Substitutions in an antibody Fv against cerato-platanin

The target was cerato-platanin, from Ceratocystis fimbriata f. sp. platani.

Target sequence: VSISYDPIYAADLSMGSVACSNGDHGLMAQYPTLGEVPGFPNVGGIPDIAGWDSPSCGTCWKVTIPNGNSIFIRGVDSGRGGFNVNPTAFTKLVGSTEAGRVDNVNYVQVDLSNCINGAN

Starting Fv sequence: VH: QVQLVQSGAEVKKPGASVKVSCKASGYTFTSYEIHWVRQAPGQGLEWMGYIYPGTGHTKYAQNFQDRVTMTRDTSISTAYMELSRLRSDDTAVYYCARFEEGPSGQATFLYWGQGTTVTVSS VL: DIVMSQSPSSLSASVGDRVTITCKSSQSVYYESFGINLLAWYQQKPGKSPKLLIYWASNRASGVPDRFSGSGSGTDFTLTISSLQPEDFATYYCQQSYRNYTFGQGTKLEIK

Every structure and binding outcome described here was predicted by computation, and none was measured.

The first mutant carried light-chain E32→Q in CDR-L1, with residues numbered sequentially along each chain. The modelled interface was essentially unchanged. Glutamate had rested against target D6 and N84, whereas glutamine hydrogen-bonded to target S4 and N84, and both bonded to D6 through their backbone. Losses in the heavy chain may have offset the new bonds. The starting design remained the parent sequence, the best so far and the basis for the next mutant.

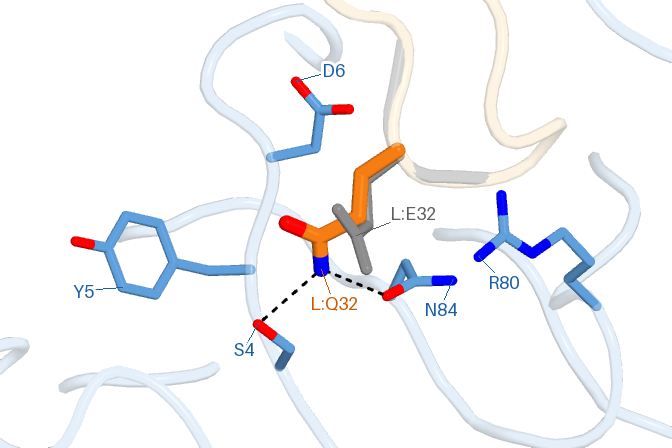
Light-chain E32→Q near target S4, D6 and N84, with the old side chain gray, the new one orange and target residues blue. Each close-up shows one of several predicted models, with close polar atoms joined by dashes; a bond that most other predictions lack is treated as absent in the text.

Light-chain F34→Q, in the same loop, improved the modelled interface. Phenylalanine had lain against target A19, D77 and S78, while glutamine formed a hydrogen bond to D77. An amide can donate such a bond to a carboxylate and a phenyl ring cannot, which probably suited this polar patch. This mutant became the parent sequence.

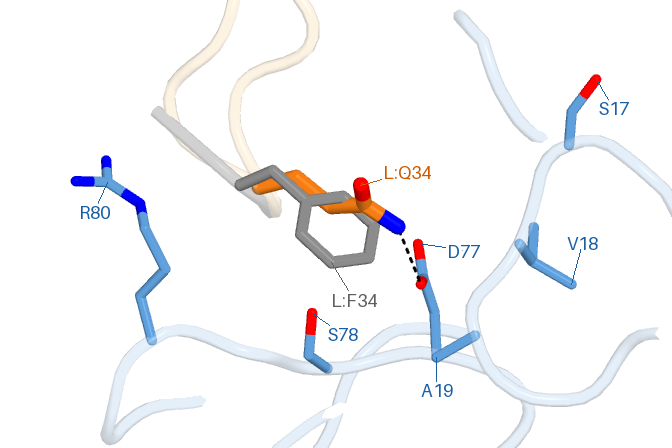
Light-chain F34→Q beside target A19, D77 and S78.

With light-chain Y31→R, the modelled interface deteriorated sharply, and the substitution was dropped. Tyrosine had touched target I8 and hydrogen-bonded to target D77 and the S17 backbone. Arginine kept all these partners and made a salt bridge with D77, so its own contacts did not explain the result. The rigid ring may have fitted the site better than a flexible, charged chain.

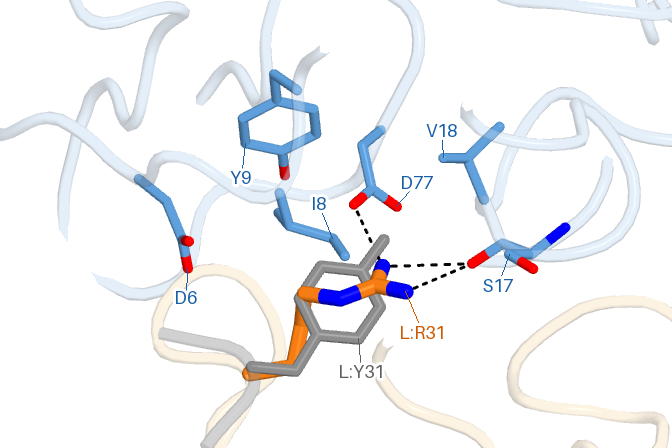
Light-chain Y31→R among target I8, S17 and D77.

The next mutant combined light-chain S33→H with light-chain Y101→T in CDR-L3. The modelled interface deteriorated greatly, and neither was kept. Serine had hydrogen-bonded to target Y9 and, through its backbone, to target D6, while tyrosine had only grazed target S14 and S17. The mutant could not be placed reliably on the target, so its contacts were unknown, and neither substitution could be blamed alone.

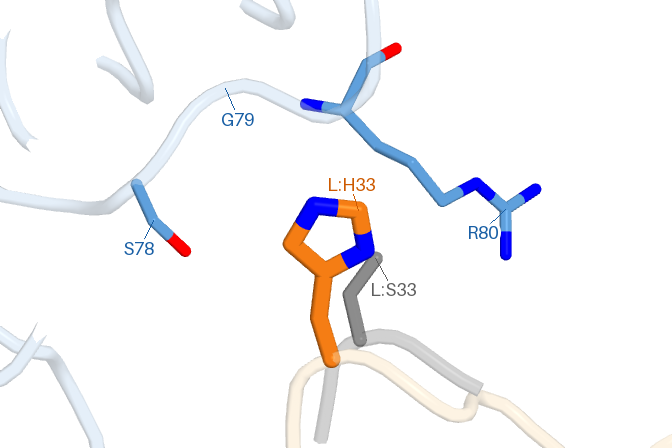
Light-chain S33→H near target S78, G79 and R80, with the old binder overlaid on the new pose.

Light-chain E32→G caused the modelled interface to deteriorate, leaving the parent sequence in place. Glycine preserved the backbone hydrogen bond to target D6, but lost the one to target R80 and the packing against D6. In this background, the side chain may have helped to seat the loop.

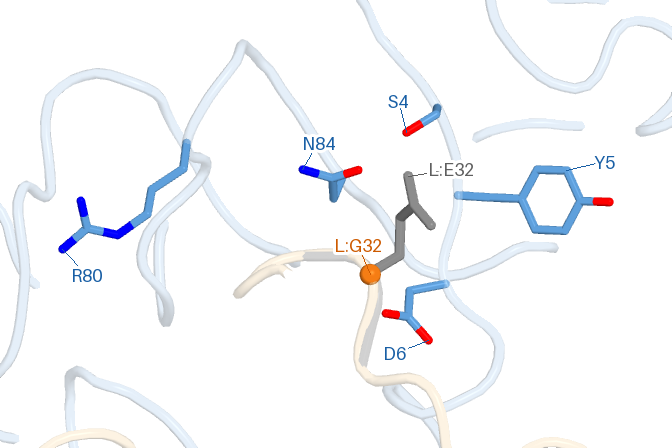
Light-chain E32→G beside target D6 and R80.

Heavy-chain E101→H in CDR-H3 was then paired with light-chain E32→Q, and the modelled interface improved. Histidine lay against target G16 and M28 as glutamate had, and glutamine again bonded to target S4 and N84. Removing negative charge may have helped at a site bearing several aspartates. The glutamine had made little difference in the starting design, but histidine was never tested alone, so the gain belonged to the pair. Both joined light-chain Q34 in the parent sequence.

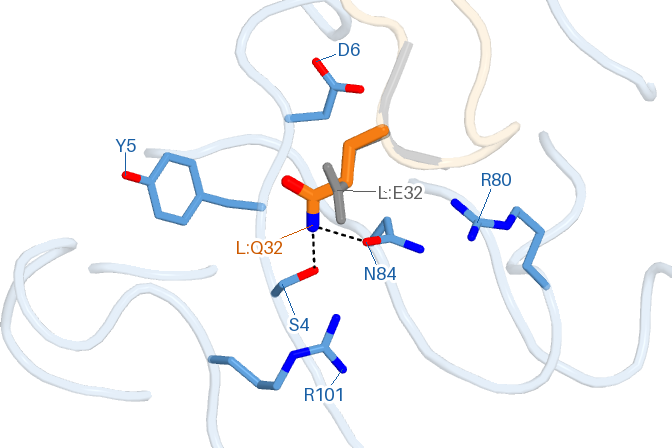
Light-chain E32→Q with target S4, D6 and N84.

Heavy-chain S104→Y left the modelled interface about level and was not retained. Serine had no persistent partner, whereas tyrosine reached target G51 and hydrogen-bonded to the backbone of target A50. Meanwhile, heavy-chain P103 lost its packing against target W52, and CDR-H2 gave up contacts too. The larger residue apparently traded some interactions for others.

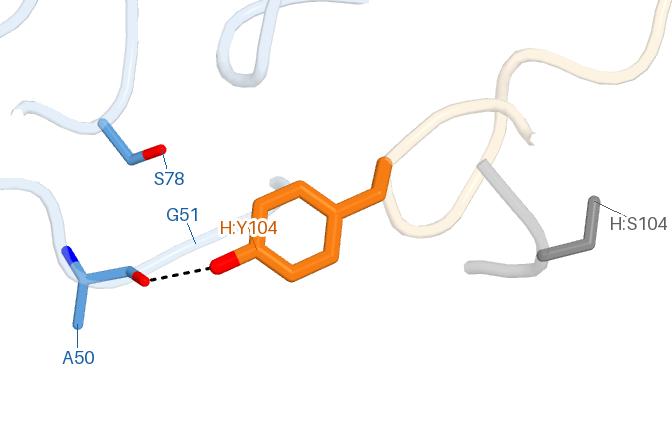
Heavy-chain S104→Y near target A50 and G51, with the old binder overlaid on the new pose.

After heavy-chain E33→H in CDR-H1, the modelled interface deteriorated. Both residues touched target M28, but only glutamate hydrogen-bonded to target S14. Its carboxylate was probably the better placed acceptor for that serine, and it stayed in the parent sequence.

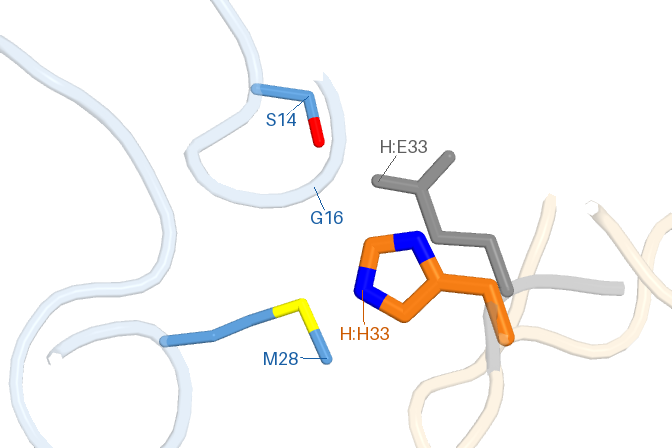
Heavy-chain E33→H beside target S14 and M28.

Light-chain Y101→F removed a hydroxyl group, and the modelled interface deteriorated. Tyrosine had made only glancing contact with target S14 and S17, and phenylalanine made none that lasted. Such faint contacts explained little, although the hydroxyl may have suited these polar surroundings. Tyrosine was retained.

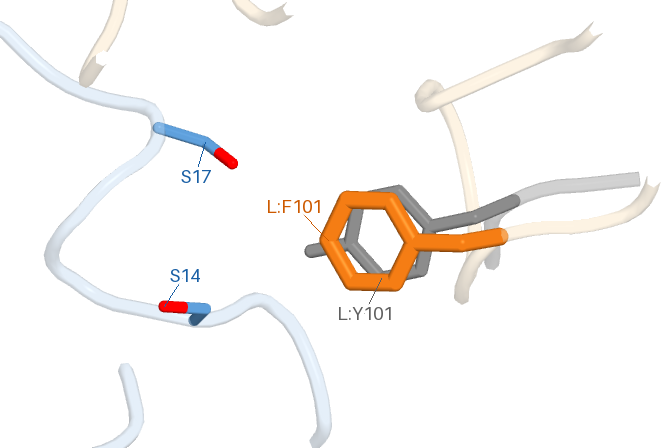
Light-chain Y101→F near target S14 and S17.

When heavy-chain P103→S accompanied light-chain S33→Y, the modelled interface deteriorated severely, and both were discarded. Proline had leaned on target W52, which its replacement merely brushed. On the light chain, tyrosine gave up serine's bonds to target D6 and Y9, instead bonding to target S2 and the G82 backbone and spreading over G79, R80 and N84. A looser CDR-H3 or a crowded CDR-L1 could have been responsible, but the two effects were not separated.

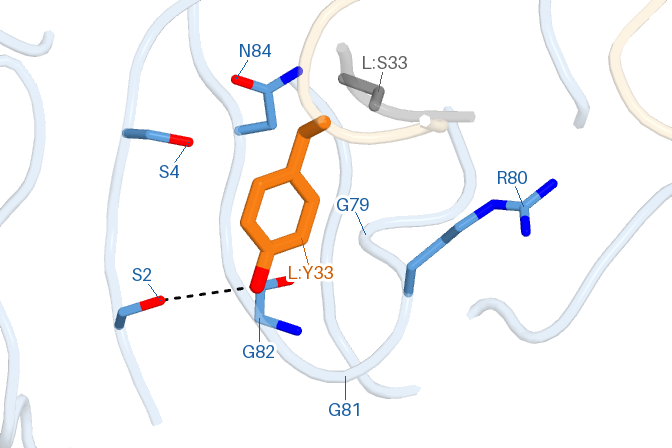
Light-chain S33→Y among target S2, G79, R80, G82 and N84.

Light-chain Q32→G made no appreciable difference to the modelled interface, and the parent sequence kept glutamine. The side-chain bonds to target S4 and N84 disappeared, but the glycine backbone bonded to both target D6 and R80. The earlier glycine mutant had lost that R80 bond, which might explain why the same residue fared differently in the two backgrounds.

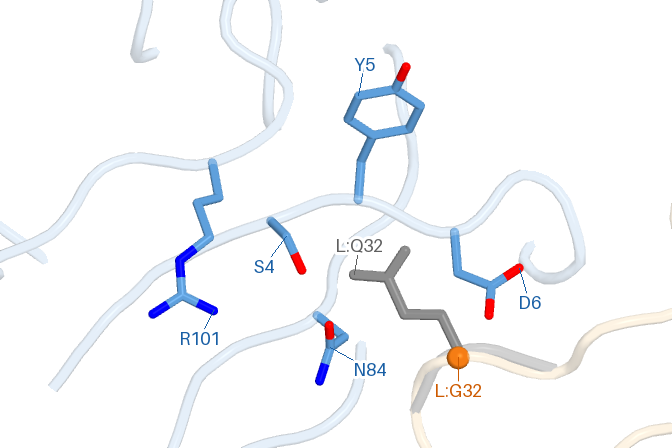
Light-chain Q32→G beside target S4, D6 and N84.

Combining heavy-chain H57→K in CDR-H2 with light-chain Q32→G made the modelled interface deteriorate steeply, so neither was adopted. Histidine had covered target P32 and T33. Lysine kept P32 and formed a salt bridge with target E36, while glycine held only its backbone bond to target D6. Since glycine alone had been tolerated, the cost probably arose from lysine or from the combination.

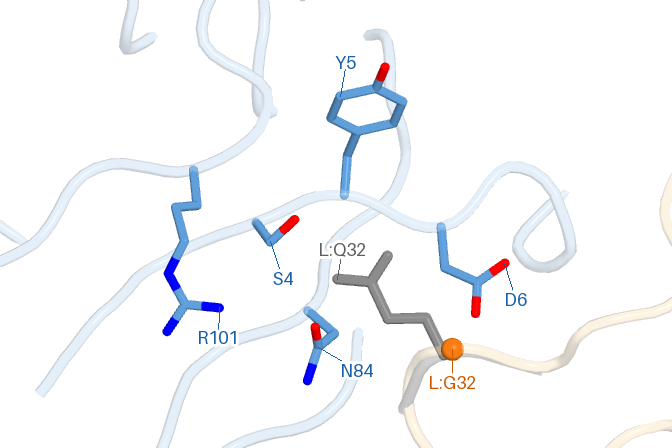
Light-chain Q32→G in the double mutant, near target S4, D6 and N84.

Heavy-chain K59→R and light-chain Q34→E were introduced together. The modelled interface deteriorated, and the parent sequence stood. Arginine preserved lysine's salt bridge with target D12 and added a bond to its backbone. Glutamate still bonded to target S78, but put a negative charge beside target D77, formerly a hydrogen-bond partner of glutamine. Repulsion was a plausible cause, though neither substitution was tested alone.

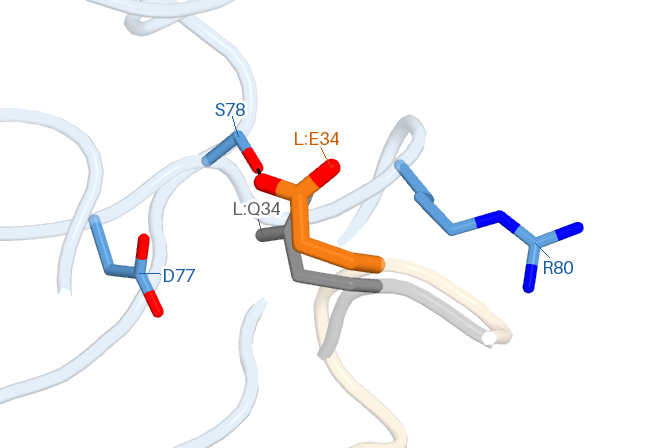
Light-chain Q34→E beside target D77 and S78.

In a mutant bearing heavy-chain H57→K and heavy-chain T108→G, the modelled interface deteriorated, and the pair was set aside. Lysine bridged to target E36 and this time touched both P32 and T33. Neither threonine nor glycine consistently reached the target, although glycine could have loosened CDR-H3. The cause remained unresolved, but the added salt bridge had not been enough in either lysine mutant.

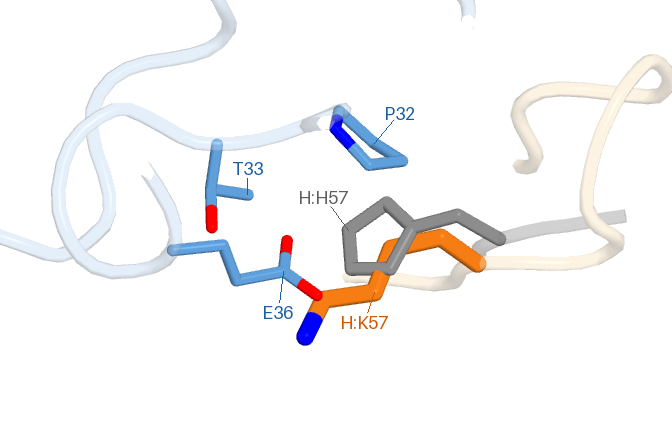
Heavy-chain H57→K with target P32, T33 and E36.

Heavy-chain A107→L in CDR-H3 improved the modelled interface and was carried forward. Alanine had made no lasting contact, whereas leucine settled against S17 in a helical part of the target. Heavy-chain H101 also gained a hydrogen bond to the backbone of neighboring target G16. The longer side chain probably filled space that a methyl group had left open.

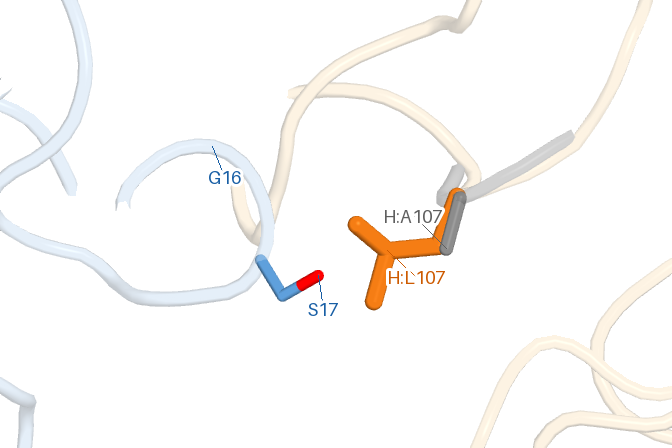
Heavy-chain A107→L beside target G16 and S17.

This mutant was the best overall, carrying heavy-chain E101→H and A107→L with light-chain E32→Q and F34→Q. Its modelled interface was greatly improved over the start and was predicted with confidence.

Final Fv sequence: VH: QVQLVQSGAEVKKPGASVKVSCKASGYTFTSYEIHWVRQAPGQGLEWMGYIYPGTGHTKYAQNFQDRVTMTRDTSISTAYMELSRLRSDDTAVYYCARFEHGPSGQLTFLYWGQGTTVTVSS VL: DIVMSQSPSSLSASVGDRVTITCKSSQSVYYQSQGINLLAWYQQKPGKSPKLLIYWASNRASGVPDRFSGSGSGTDFTLTISSLQPEDFATYYCQQSYRNYTFGQGTKLEIK

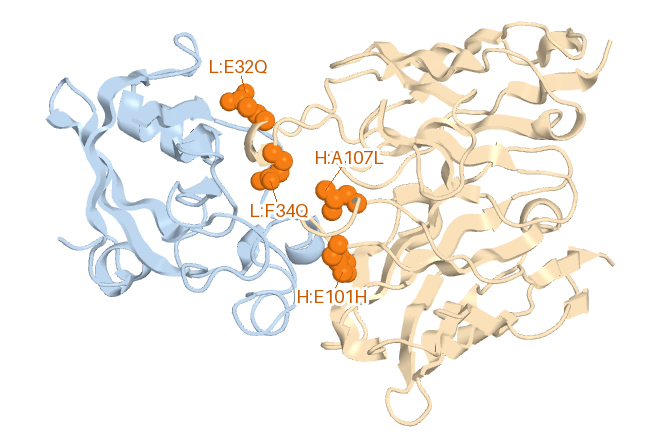
The final complex, with the target pale blue, the binder pale orange and side chains that differ from the start as orange spheres.

Against this target, the predictions favored a CDR-L1 of uncharged hydrogen-bonding residues: light-chain Y31 at target I8, S17 and D77, a small S33 at target D6 and Y9, and the amide of Q34 at target D77 and S78. Light-chain position 32 consistently bonded through its backbone, and its need for a side chain depended on the background. In the heavy chain, they favored the carboxylate of E33 at target S14 and the aliphatic bulk of L107 at target S17. The best design also placed heavy-chain H57 on target P32 and T33, K59 at target D12, H101 at target G16 and M28, and P103 on target W52, although no single substitution isolated their contributions.

The predictions disfavored arginine at light-chain 31, histidine at heavy-chain 33 and loss of the light-chain Y101 hydroxyl. On the less certain evidence of double mutants, they also argued against bulky rings at light-chain 33, lysine at heavy-chain 57 and an acidic side chain facing target D77.